Side-chain replacements in a nanobody against a bacterial tRNA-binding protein

The target was a bacterial tRNA-binding protein with this sequence: MENSNNNTLTWDDFMKVEMRVGTIIQAEEFKEVRNPAYKLVVDFGEEIGMRKTSAQITKLYTAEELIGKQVIAVVNFPPKQIANIMSECLVMGAVEGKEVTLMSLDKPVKNGLRIG

The binder was a nanobody (VHH), which began as: QLQLVESGGGLVQAGGSLRLSCTASGSVEREGWFRQGPGKEREFVAVILVFDGTAYYVDSVKGRFTISRDNAKNTLYLQMNSLKSEDTAVYYCAATRRVSGREYTYWGKGTRVTVSS

Here is the predicted structure of the unmutated complex.
């Protein structure tokens, strides 16, 4: 009946992770941290607004090519101070060592759409 | 290879206007303008998403510059009004195209804008 075994996922648990479509609108080198990263601003549309974050994606991407790119991010973590910015989302990617390939949409969509 | 050809640069007095154009040789997903001033790194100016026309601007040009696109002519524009000496730069058209699942960014050769005081 009810799943009380914590080695399986429930639908309710899956839905607790709020992932949304956003567009990167600013990207710049994050000089204040030890590991190479970009500071990002991501536009999630009118309801959610713009969020700051950082991402260790400098190996495969230039800052310039990131502007306008749609990404998927978790938006419901508590804000976290990372050096001189307050991180407000987690941009999603496939990680292999220091190479991070961003998750992307097959076709462009409105910012703020929920991933489900 | 995608080719991007800019035009419309020139010398203009502060307070004046210019319109830059960039014609692309093929389809693109997003397109924008970057600029490089004397002794500075290249910086973002504006980008437009081709699918819905949504535009984003660097703060220093908001209200003065307008990015737009004529999809039938495959031509990107940057209308620059109320120009300041700080806008002096080589302006580059840049576009992103997806090929076999990867995104590639292409650059034009640039067009020079000089704003005299």
């Amino acid at each position: 009946m009810e799943n009380s075994n914590n080695n399986t996922l429930t639908w309710d648990d899956f839905m607790k992770v709020e992932m949304r479509v956003g567009t990167i609108i600013q990207a710049e080198e994050f000089k204040e941290v030890r590991n190479p990263a970009y500071k990002l601003v991501v536009d999630f549309g009118e309801e959610i607004g713009m969020r700051k974050t950082s991402a260790q994606i400098t190996k495969l991407y230039t800052a310039e090519e990131l502007i306008g790119k749609q990404v998927i991010a978790v938006v419901n973590f508590p804000p976290k101070q990372i050096a001189n910015i307050m991180s407000e989302c987690l941009v999603m990617g496939a990680v292999e060592g220091k190479e991070v390939t961003l998750m992307s949409l097959d076709k462009p969509v409105k910012n703020g759409l929920r991933i489900g | 290879q995608l080719q991007l050809v800019e035009s419309g640069g020139g010398l203009v007095q502060a307070g004046g206007s210019l319109r830059l154009s960039c014609t692309a040789s093929g389809s693109v997903e997003r397109e924008g303008w970057f600029r490089q001033g004397p002794g500075k790194e290249r910086e973002f100016v504006a980008v437009i998403l081709v699918f819905d026309g949504t535009a984003y601007y660097v703060d220093s040009v908001k209200g003065r510059f307008t990015i737009s696109r004529d999809n039938a002519k495959n031509t990107l524009y940057l209308q620059m009004n109320s120009l300041k000496s700080e806008d002096t730069a080589v302006y580059y058209c840049a576009a992103t195209r997806r090929v076999s699942g990867r995104e590639y960014t292409y650059w034009g050769k640039g067009t020079r804008v000089t704003v005299s005081s």

Every structure and binding effect here came from computation, and none was measured. Residues are numbered sequentially along each chain, without an antibody numbering scheme.

Let us start with the site. At one end, target Glu64 formed a salt bridge with binder Arg42 and lay against binder Phe34 and Trp107. Binder Phe44 and Val47 covered target Ile67, and binder Leu49 rested on target Gly68. Binder Arg30 hydrogen-bonded to the backbone of this stretch, while binder Glu103 paired with target Lys69. Further along, binder Phe51 met target Pro108 and Val109, and binder Tyr56 reached target Thr23, Ile25, Asp43 and Asn111. Each variant was made from, and compared with, the best design so far, which we will call the working design.

1. The variant with Phe51 to Leu and Tyr56 to Asn showed a predicted loss in affinity. Both aromatic rings had lain against the target, Phe51 on a loop and Tyr56 across strand residues. With smaller side chains, the binder could not be placed confidently. Lost packing was a plausible cause, though neither replacement could be blamed individually.

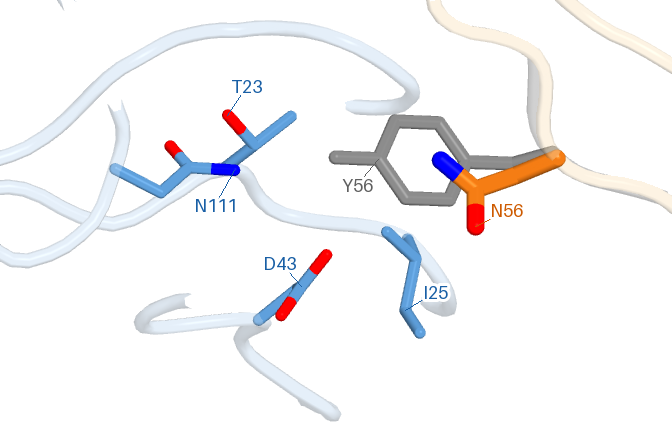
Tyr56 to Asn, overlaid on the earlier design's pose, with the old side chain gray, the new one orange, and target Thr23, Ile25, Asp43 and Asn111 blue. Dashes in these pictures mark polar contacts in a single prediction; a bond that most other predictions lack is treated as absent in the text.

2. When the binder took on Arg30 to Tyr, its engagement was predicted to be impaired. Arginine had hydrogen-bonded to the backbone of target Glu65 and Ile67 while lying along Gly68 and Lys69. Tyrosine gave no reliable pose, perhaps because a stiff ring with one hydroxyl cannot imitate a flexible arm with several hydrogen-bond donors.

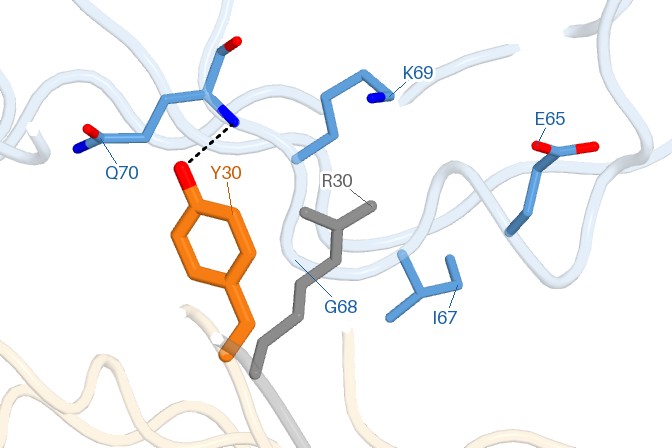
Arg30 to Tyr, beside target Glu65, Ile67, Gly68 and Lys69.

3. Against the working design, Arg30 to Asn with Tyr56 to Arg conferred diminished predicted binding, and the binder's position became uncertain. Asparagine was probably too short to reach the target backbone. Arginine at 56 might have seemed a natural partner for target Asp43, but it came at the cost of the ring that had covered Thr23 and Ile25.

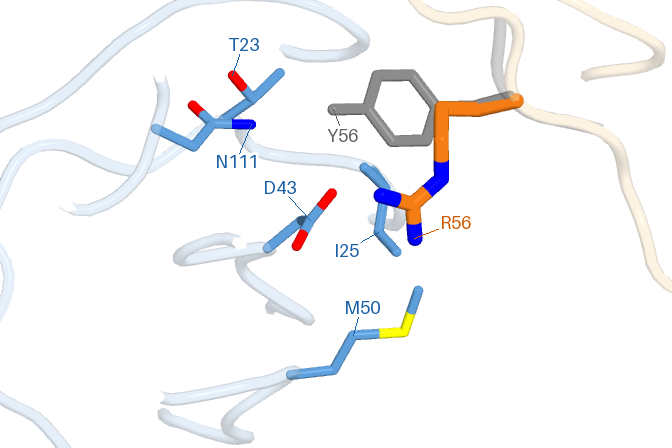
Tyr56 to Arg, overlaid on the earlier pose, near target Thr23, Ile25, Asp43 and Asn111.

4. Ser100 to Asn made predicted binding far stronger. Neither serine nor asparagine touched the target steadily, so contacts at this position did not explain the gain. Asparagine may have favored a useful shape of the binder's third antigen-binding loop, but that is conjecture. This variant became the working design.

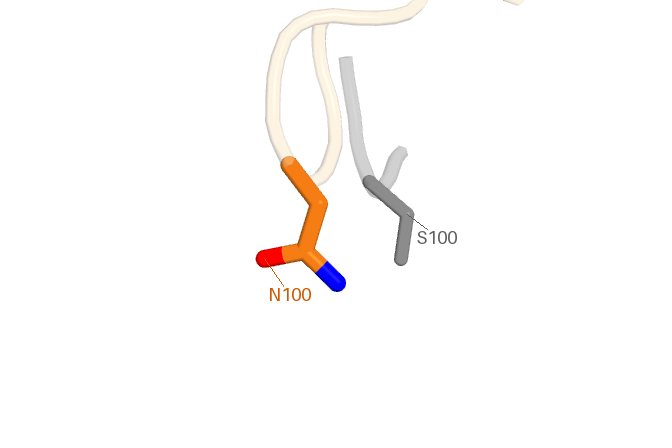
Ser100 to Asn, with no target residue close enough to draw.

5. The variant with Leu49 to Asn and Phe51 to Leu showed a large computed loss in affinity. Leu49 had covered target Gly68, where the absence of a side chain lets a nonpolar group approach closely, and Phe51 had covered Pro108 and Val109. No dependable complex emerged. Making one contact polar while shrinking its neighbor may have undermined this nonpolar patch.

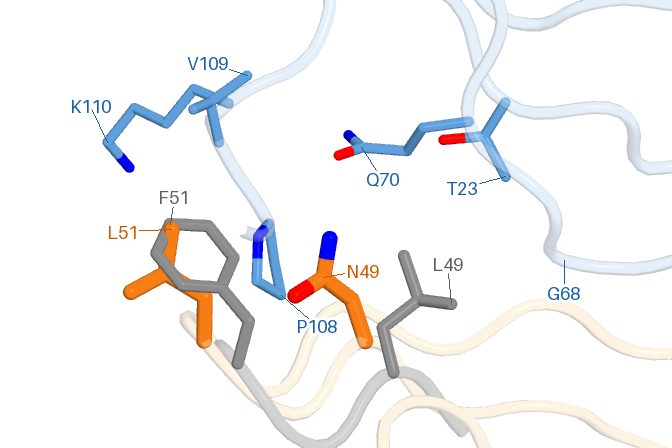
Leu49 to Asn and Phe51 to Leu, near target Gly68, Pro108 and Val109.

6. With Arg30 to Ile and Glu103 to Trp, engagement was expected to be severely impaired. In the working design, Arg30 sat near the like charge of target Lys69, so a neutral residue might have offered relief. However, these side chains could supply neither arginine's hydrogen bonds nor glutamate's salt bridge, and the pose was left unresolved.

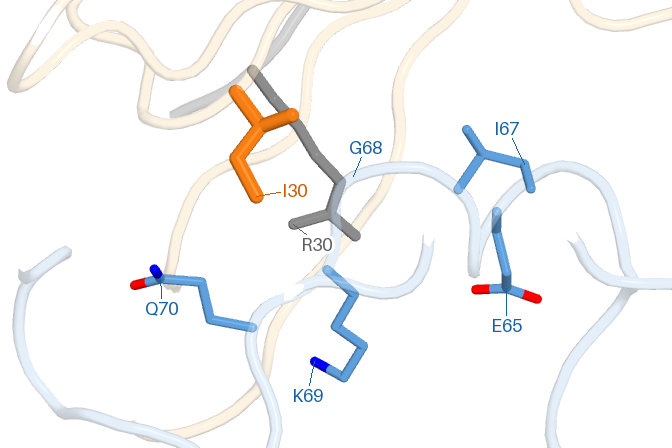
Arg30 to Ile, with target Glu65, Ile67, Gly68 and Lys69.

7. Compared with the working design, Phe51 to Leu with Tyr56 to Val greatly diminished modelled binding, leaving no trustworthy pose. Both new residues were hydrophobic, so greasiness alone seemed insufficient for this pair of positions. Valine also lacked the hydroxyl that suited tyrosine to hydrogen bonding with target Asp43 and Asn111.

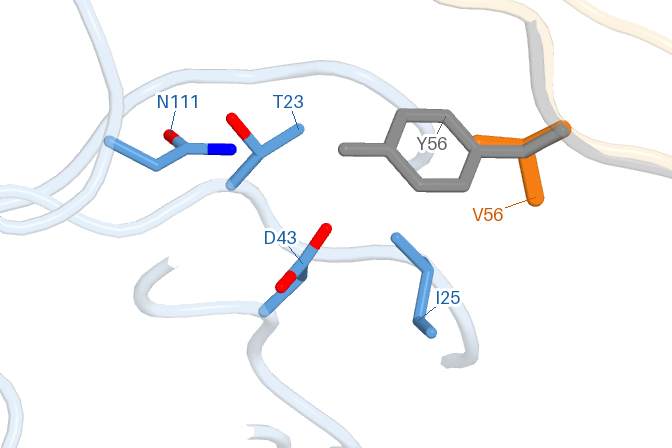
Tyr56 to Val, overlaid on the earlier pose, beside target Thr23, Ile25, Asp43 and Asn111.

8. Phe51 to Gln made predicted binding far weaker. Here position 51 changed alone, and that was enough to put the binder's placement in doubt. Target Pro108 and Val109 offered a nonpolar surface, and proline often stacks well against aromatic rings. A flexible, polar amide was probably a poor substitute.

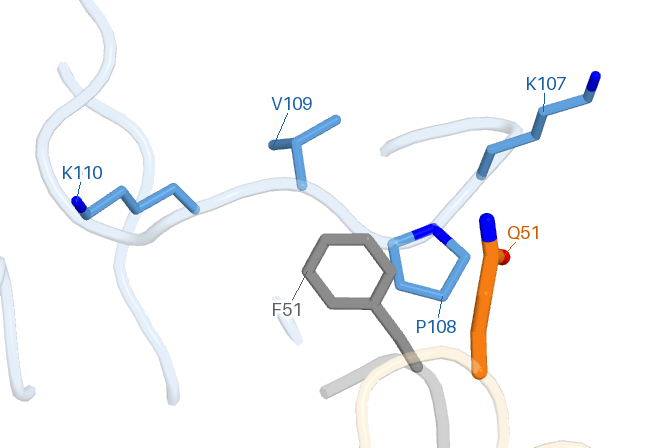
Phe51 to Gln, facing target Lys107, Pro108, Val109 and Lys110.

9. The variant with Tyr56 to Trp and Thr105 to Gly suffered a large predicted loss in affinity and had no convincing pose. Tryptophan remained aromatic but may have fitted poorly where tyrosine had bonded to target Asp43 and Asn111. Binder Thr105 had only grazed target Glu65, yet glycine could have loosened the binder's loop, so either replacement might have contributed.

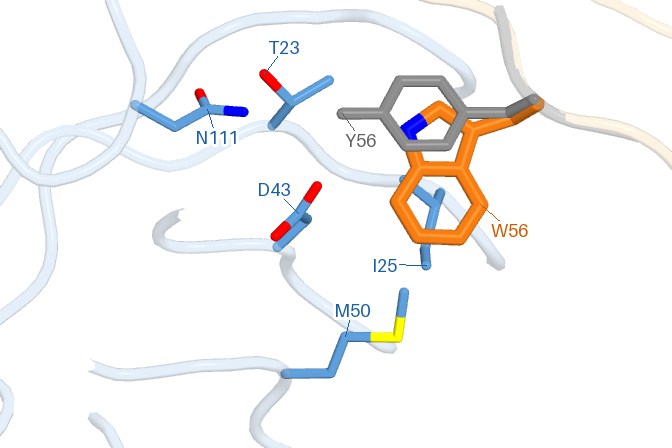
Tyr56 to Trp, overlaid on the earlier pose, with target Thr23, Ile25, Asp43 and Asn111.

10. When the binder took on Glu103 to Tyr, its computed engagement was badly impaired. Glutamate had formed a salt bridge with target Lys69, whereas the tyrosine variant could not be positioned reliably. This single replacement suggested that a negative charge mattered here, perhaps especially because binder Arg30 and Arg98 both lay near that lysine.

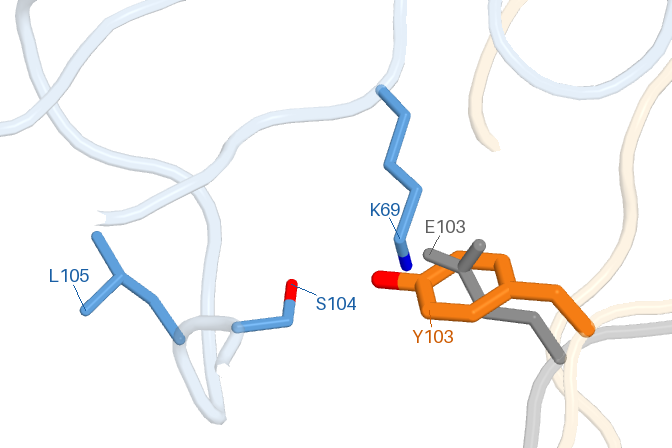
Glu103 to Tyr, near target Lys69, Ser104 and Leu105.

11. Judged against the working design, Arg98 to Gln sharply diminished predicted binding. Arginine had hydrogen-bonded to the backbone of target Leu105, despite sitting near positively charged Lys69. Glutamine removed that possible repulsion but gave no credible complex. The reach or charge of arginine was apparently worth more.

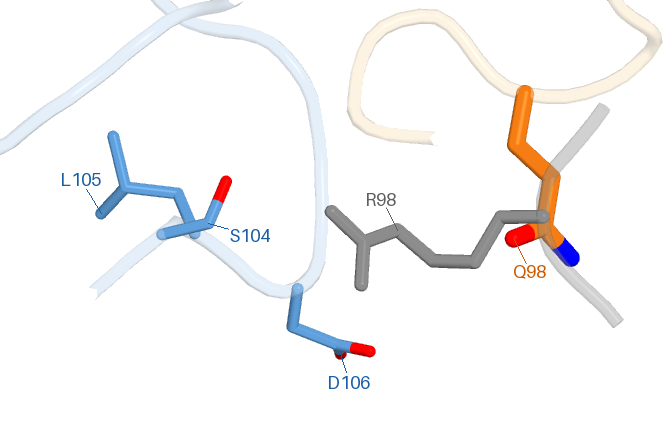
Arg98 to Gln, beside target Ser104, Leu105 and Asp106.

12. Ala55 to Thr with Arg97 to Gln made modelled binding stronger. Neither position had a lasting target contact, before or after. Elsewhere, binder Arg30 no longer had its charge close to target Lys69, so an indirect easing of repulsion was possible. The credit could not be divided, and both replacements entered the working design.

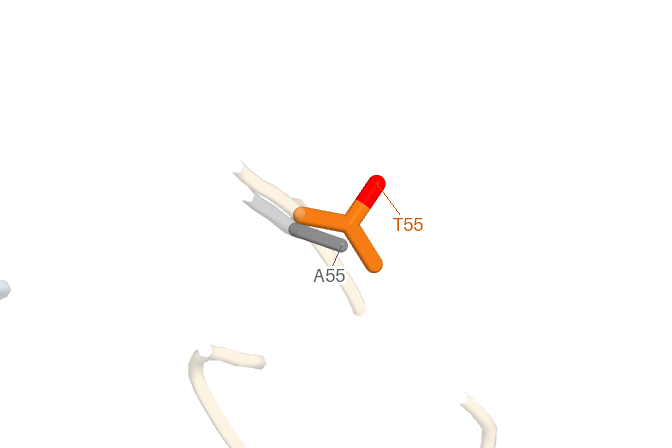
Ala55 to Thr, with no target residue near enough to show.

13. The variant with Thr96 to Tyr and Arg98 to Lys showed a computed loss in affinity. Lysine kept the hydrogen bond to the backbone of target Leu105. Tyrosine, where threonine had made no steady contact, bonded to the backbone of target Glu64 and leaned on Glu65. The added contacts did not explain the decline, and the variant was set aside.

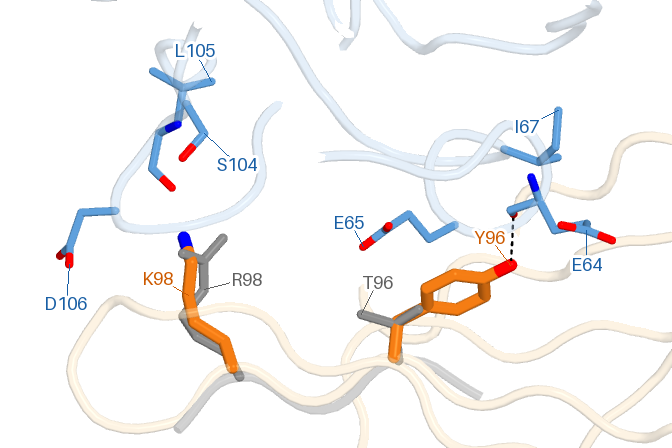
Thr96 to Tyr and Arg98 to Lys, with target Glu64, Glu65, Leu105 and Asp106.

14. With Arg98 to Lys and Val99 to Pro, engagement was predicted to be greatly impaired. The pose was too uncertain to tell whether the bond to target Leu105 survived. Binder Val99 had made no persistent contact, but proline restricts the backbone and may have distorted the loop carrying position 98.

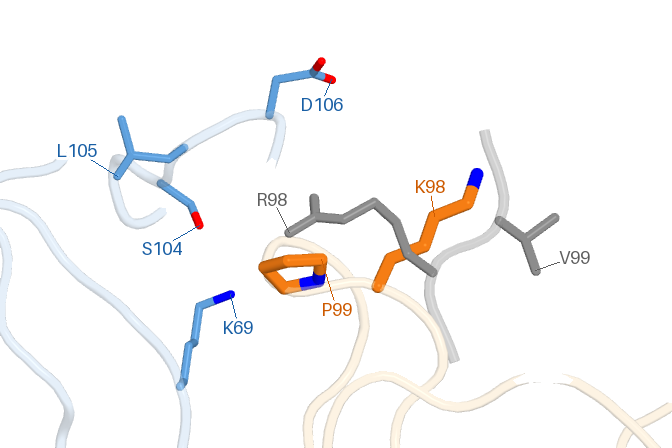
Arg98 to Lys and Val99 to Pro, overlaid on the earlier pose, near target Lys69, Ser104, Leu105 and Asp106.

15. Relative to the working design, Arg30 to Thr with Asp52 to Ser conferred much poorer predicted binding, with no clear placement on the target. Binder Asp52 had no regular target partner. Threonine's short reach toward the backbone of target Glu65 and Ile67 was therefore the simpler explanation, although this pair could not establish it.

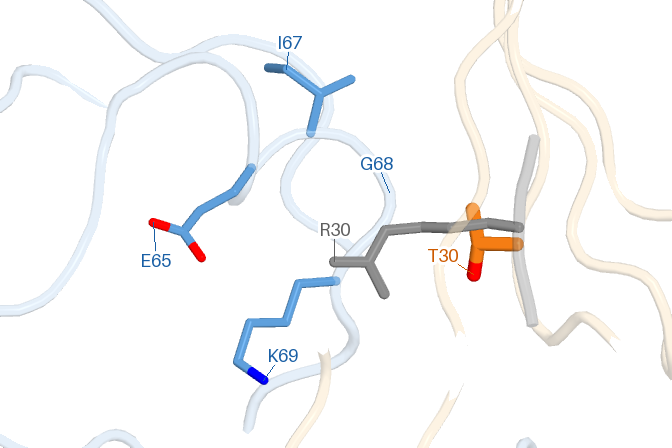
Arg30 to Thr, near target Glu65, Ile67, Gly68 and Lys69.

16. Glu31 to Met with Arg98 to Lys made computed binding stronger. Lysine now hydrogen-bonded to the backbone of target Asp106 as well as Leu105, while position 31 remained without steady target contact. Because Lys98 had also appeared in losing variants, the gain may have depended on its companion. Both replacements were carried forward.

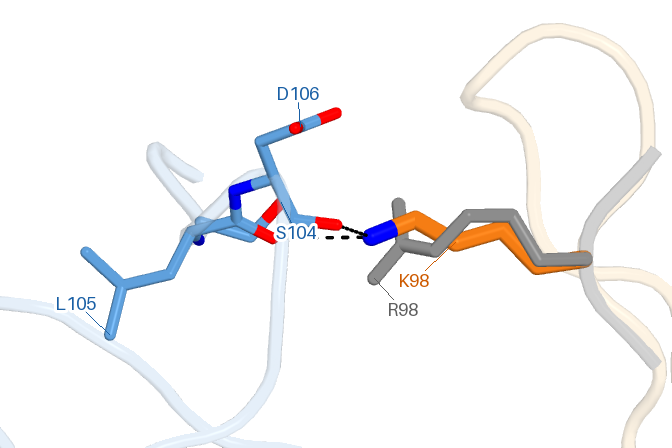
Arg98 to Lys, alongside target Ser104, Leu105 and Asp106.

17. The variant with Leu49 to Ile and Gln97 to Arg showed essentially no change in predicted affinity. Isoleucine rested on target Gly68 as leucine had, suggesting some tolerance for a similar nonpolar shape. The restored arginine, like glutamine, found no steady target partner. The working design kept Leu49 and Gln97.

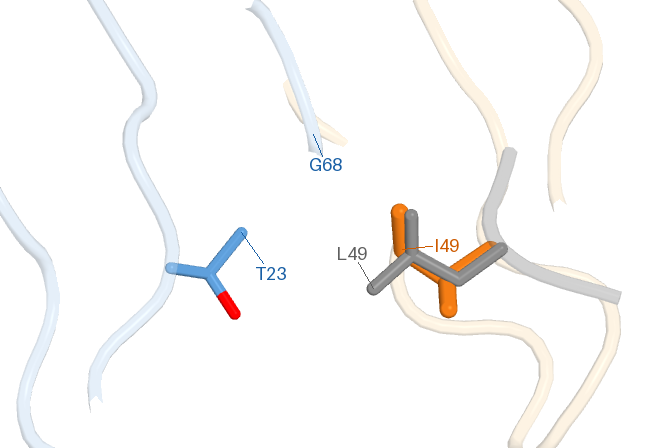
Leu49 to Ile, near target Thr23 and Gly68.

18. When the binder took on Arg30 to Leu, its modelled engagement was severely impaired, and no reliable pose remained. Leucine resembles the nonpolar stem of arginine, but its side chain cannot donate hydrogen bonds to target Glu65 and Ile67. Like the earlier replacements here, this pointed to a need for both length and a polar tip.

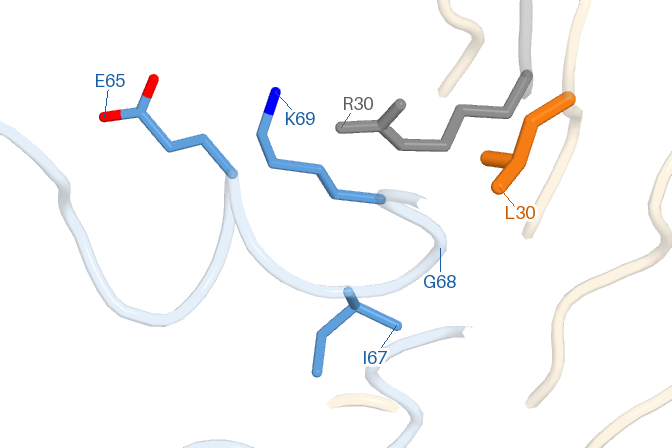
Arg30 to Leu, facing target Glu65, Ile67, Gly68 and Lys69.

19. Phe51 to Ile made predicted binding far weaker. Isoleucine still touched target Pro108 and Val109, so the contact partners alone did not explain the loss. Presumably a branched side chain could not match the broad, flat face of the ring.

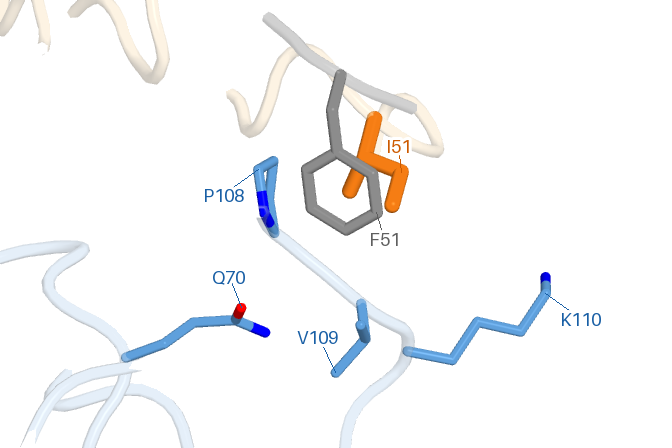
Phe51 to Ile, beside target Gln70, Pro108, Val109 and Lys110.

The best design overall was variant 16, with this sequence: QLQLVESGGGLVQAGGSLRLSCTASGSVERMGWFRQGPGKEREFVAVILVFDGTTYYVDSVKGRFTISRDNAKNTLYLQMNSLKSEDTAVYYCAATQKVNGREYTYWGKGTRVTVSS

It carried Glu31 to Met, Ala55 to Thr, Arg97 to Gln, Arg98 to Lys and Ser100 to Asn. Its interface was modelled with confidence, and its predicted binding was far better than that of the starting design.

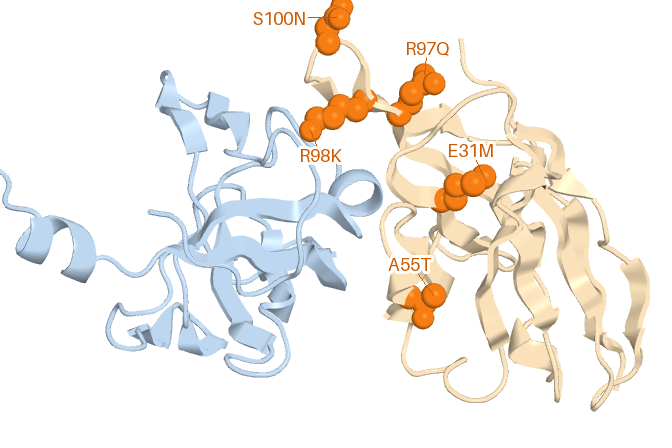
The whole final complex, with the target pale blue, the binder pale orange, and side chains that differ from the start as orange spheres.

So what did this target want from a binder? The predictions favored arginine at 30 for the backbone of target Glu65 and Ile67, phenylalanine at 51 for Pro108 and Val109, and glutamate at 103 for Lys69. They favored a long, positive side chain at 98 to reach the backbone around target Leu105. Tyrosine at 56 combined packing with hydrogen bonds to target Asp43 and Asn111, and leucine or isoleucine at 49 suited Gly68, although neither position was changed alone. Binder Phe34, Arg42, Phe44, Val47 and Trp107 held the region around target Glu64 and Ile67, but were never varied.

The predictions argued against trading the rings at 51 and 56 for smaller side chains, neutralizing positions 30, 98 or 103, and, less certainly, putting proline or glycine into the third binding loop. They favored preserving the central contacts and adjusting the residues around them, since every gain included a replacement at a position with no steady target contact.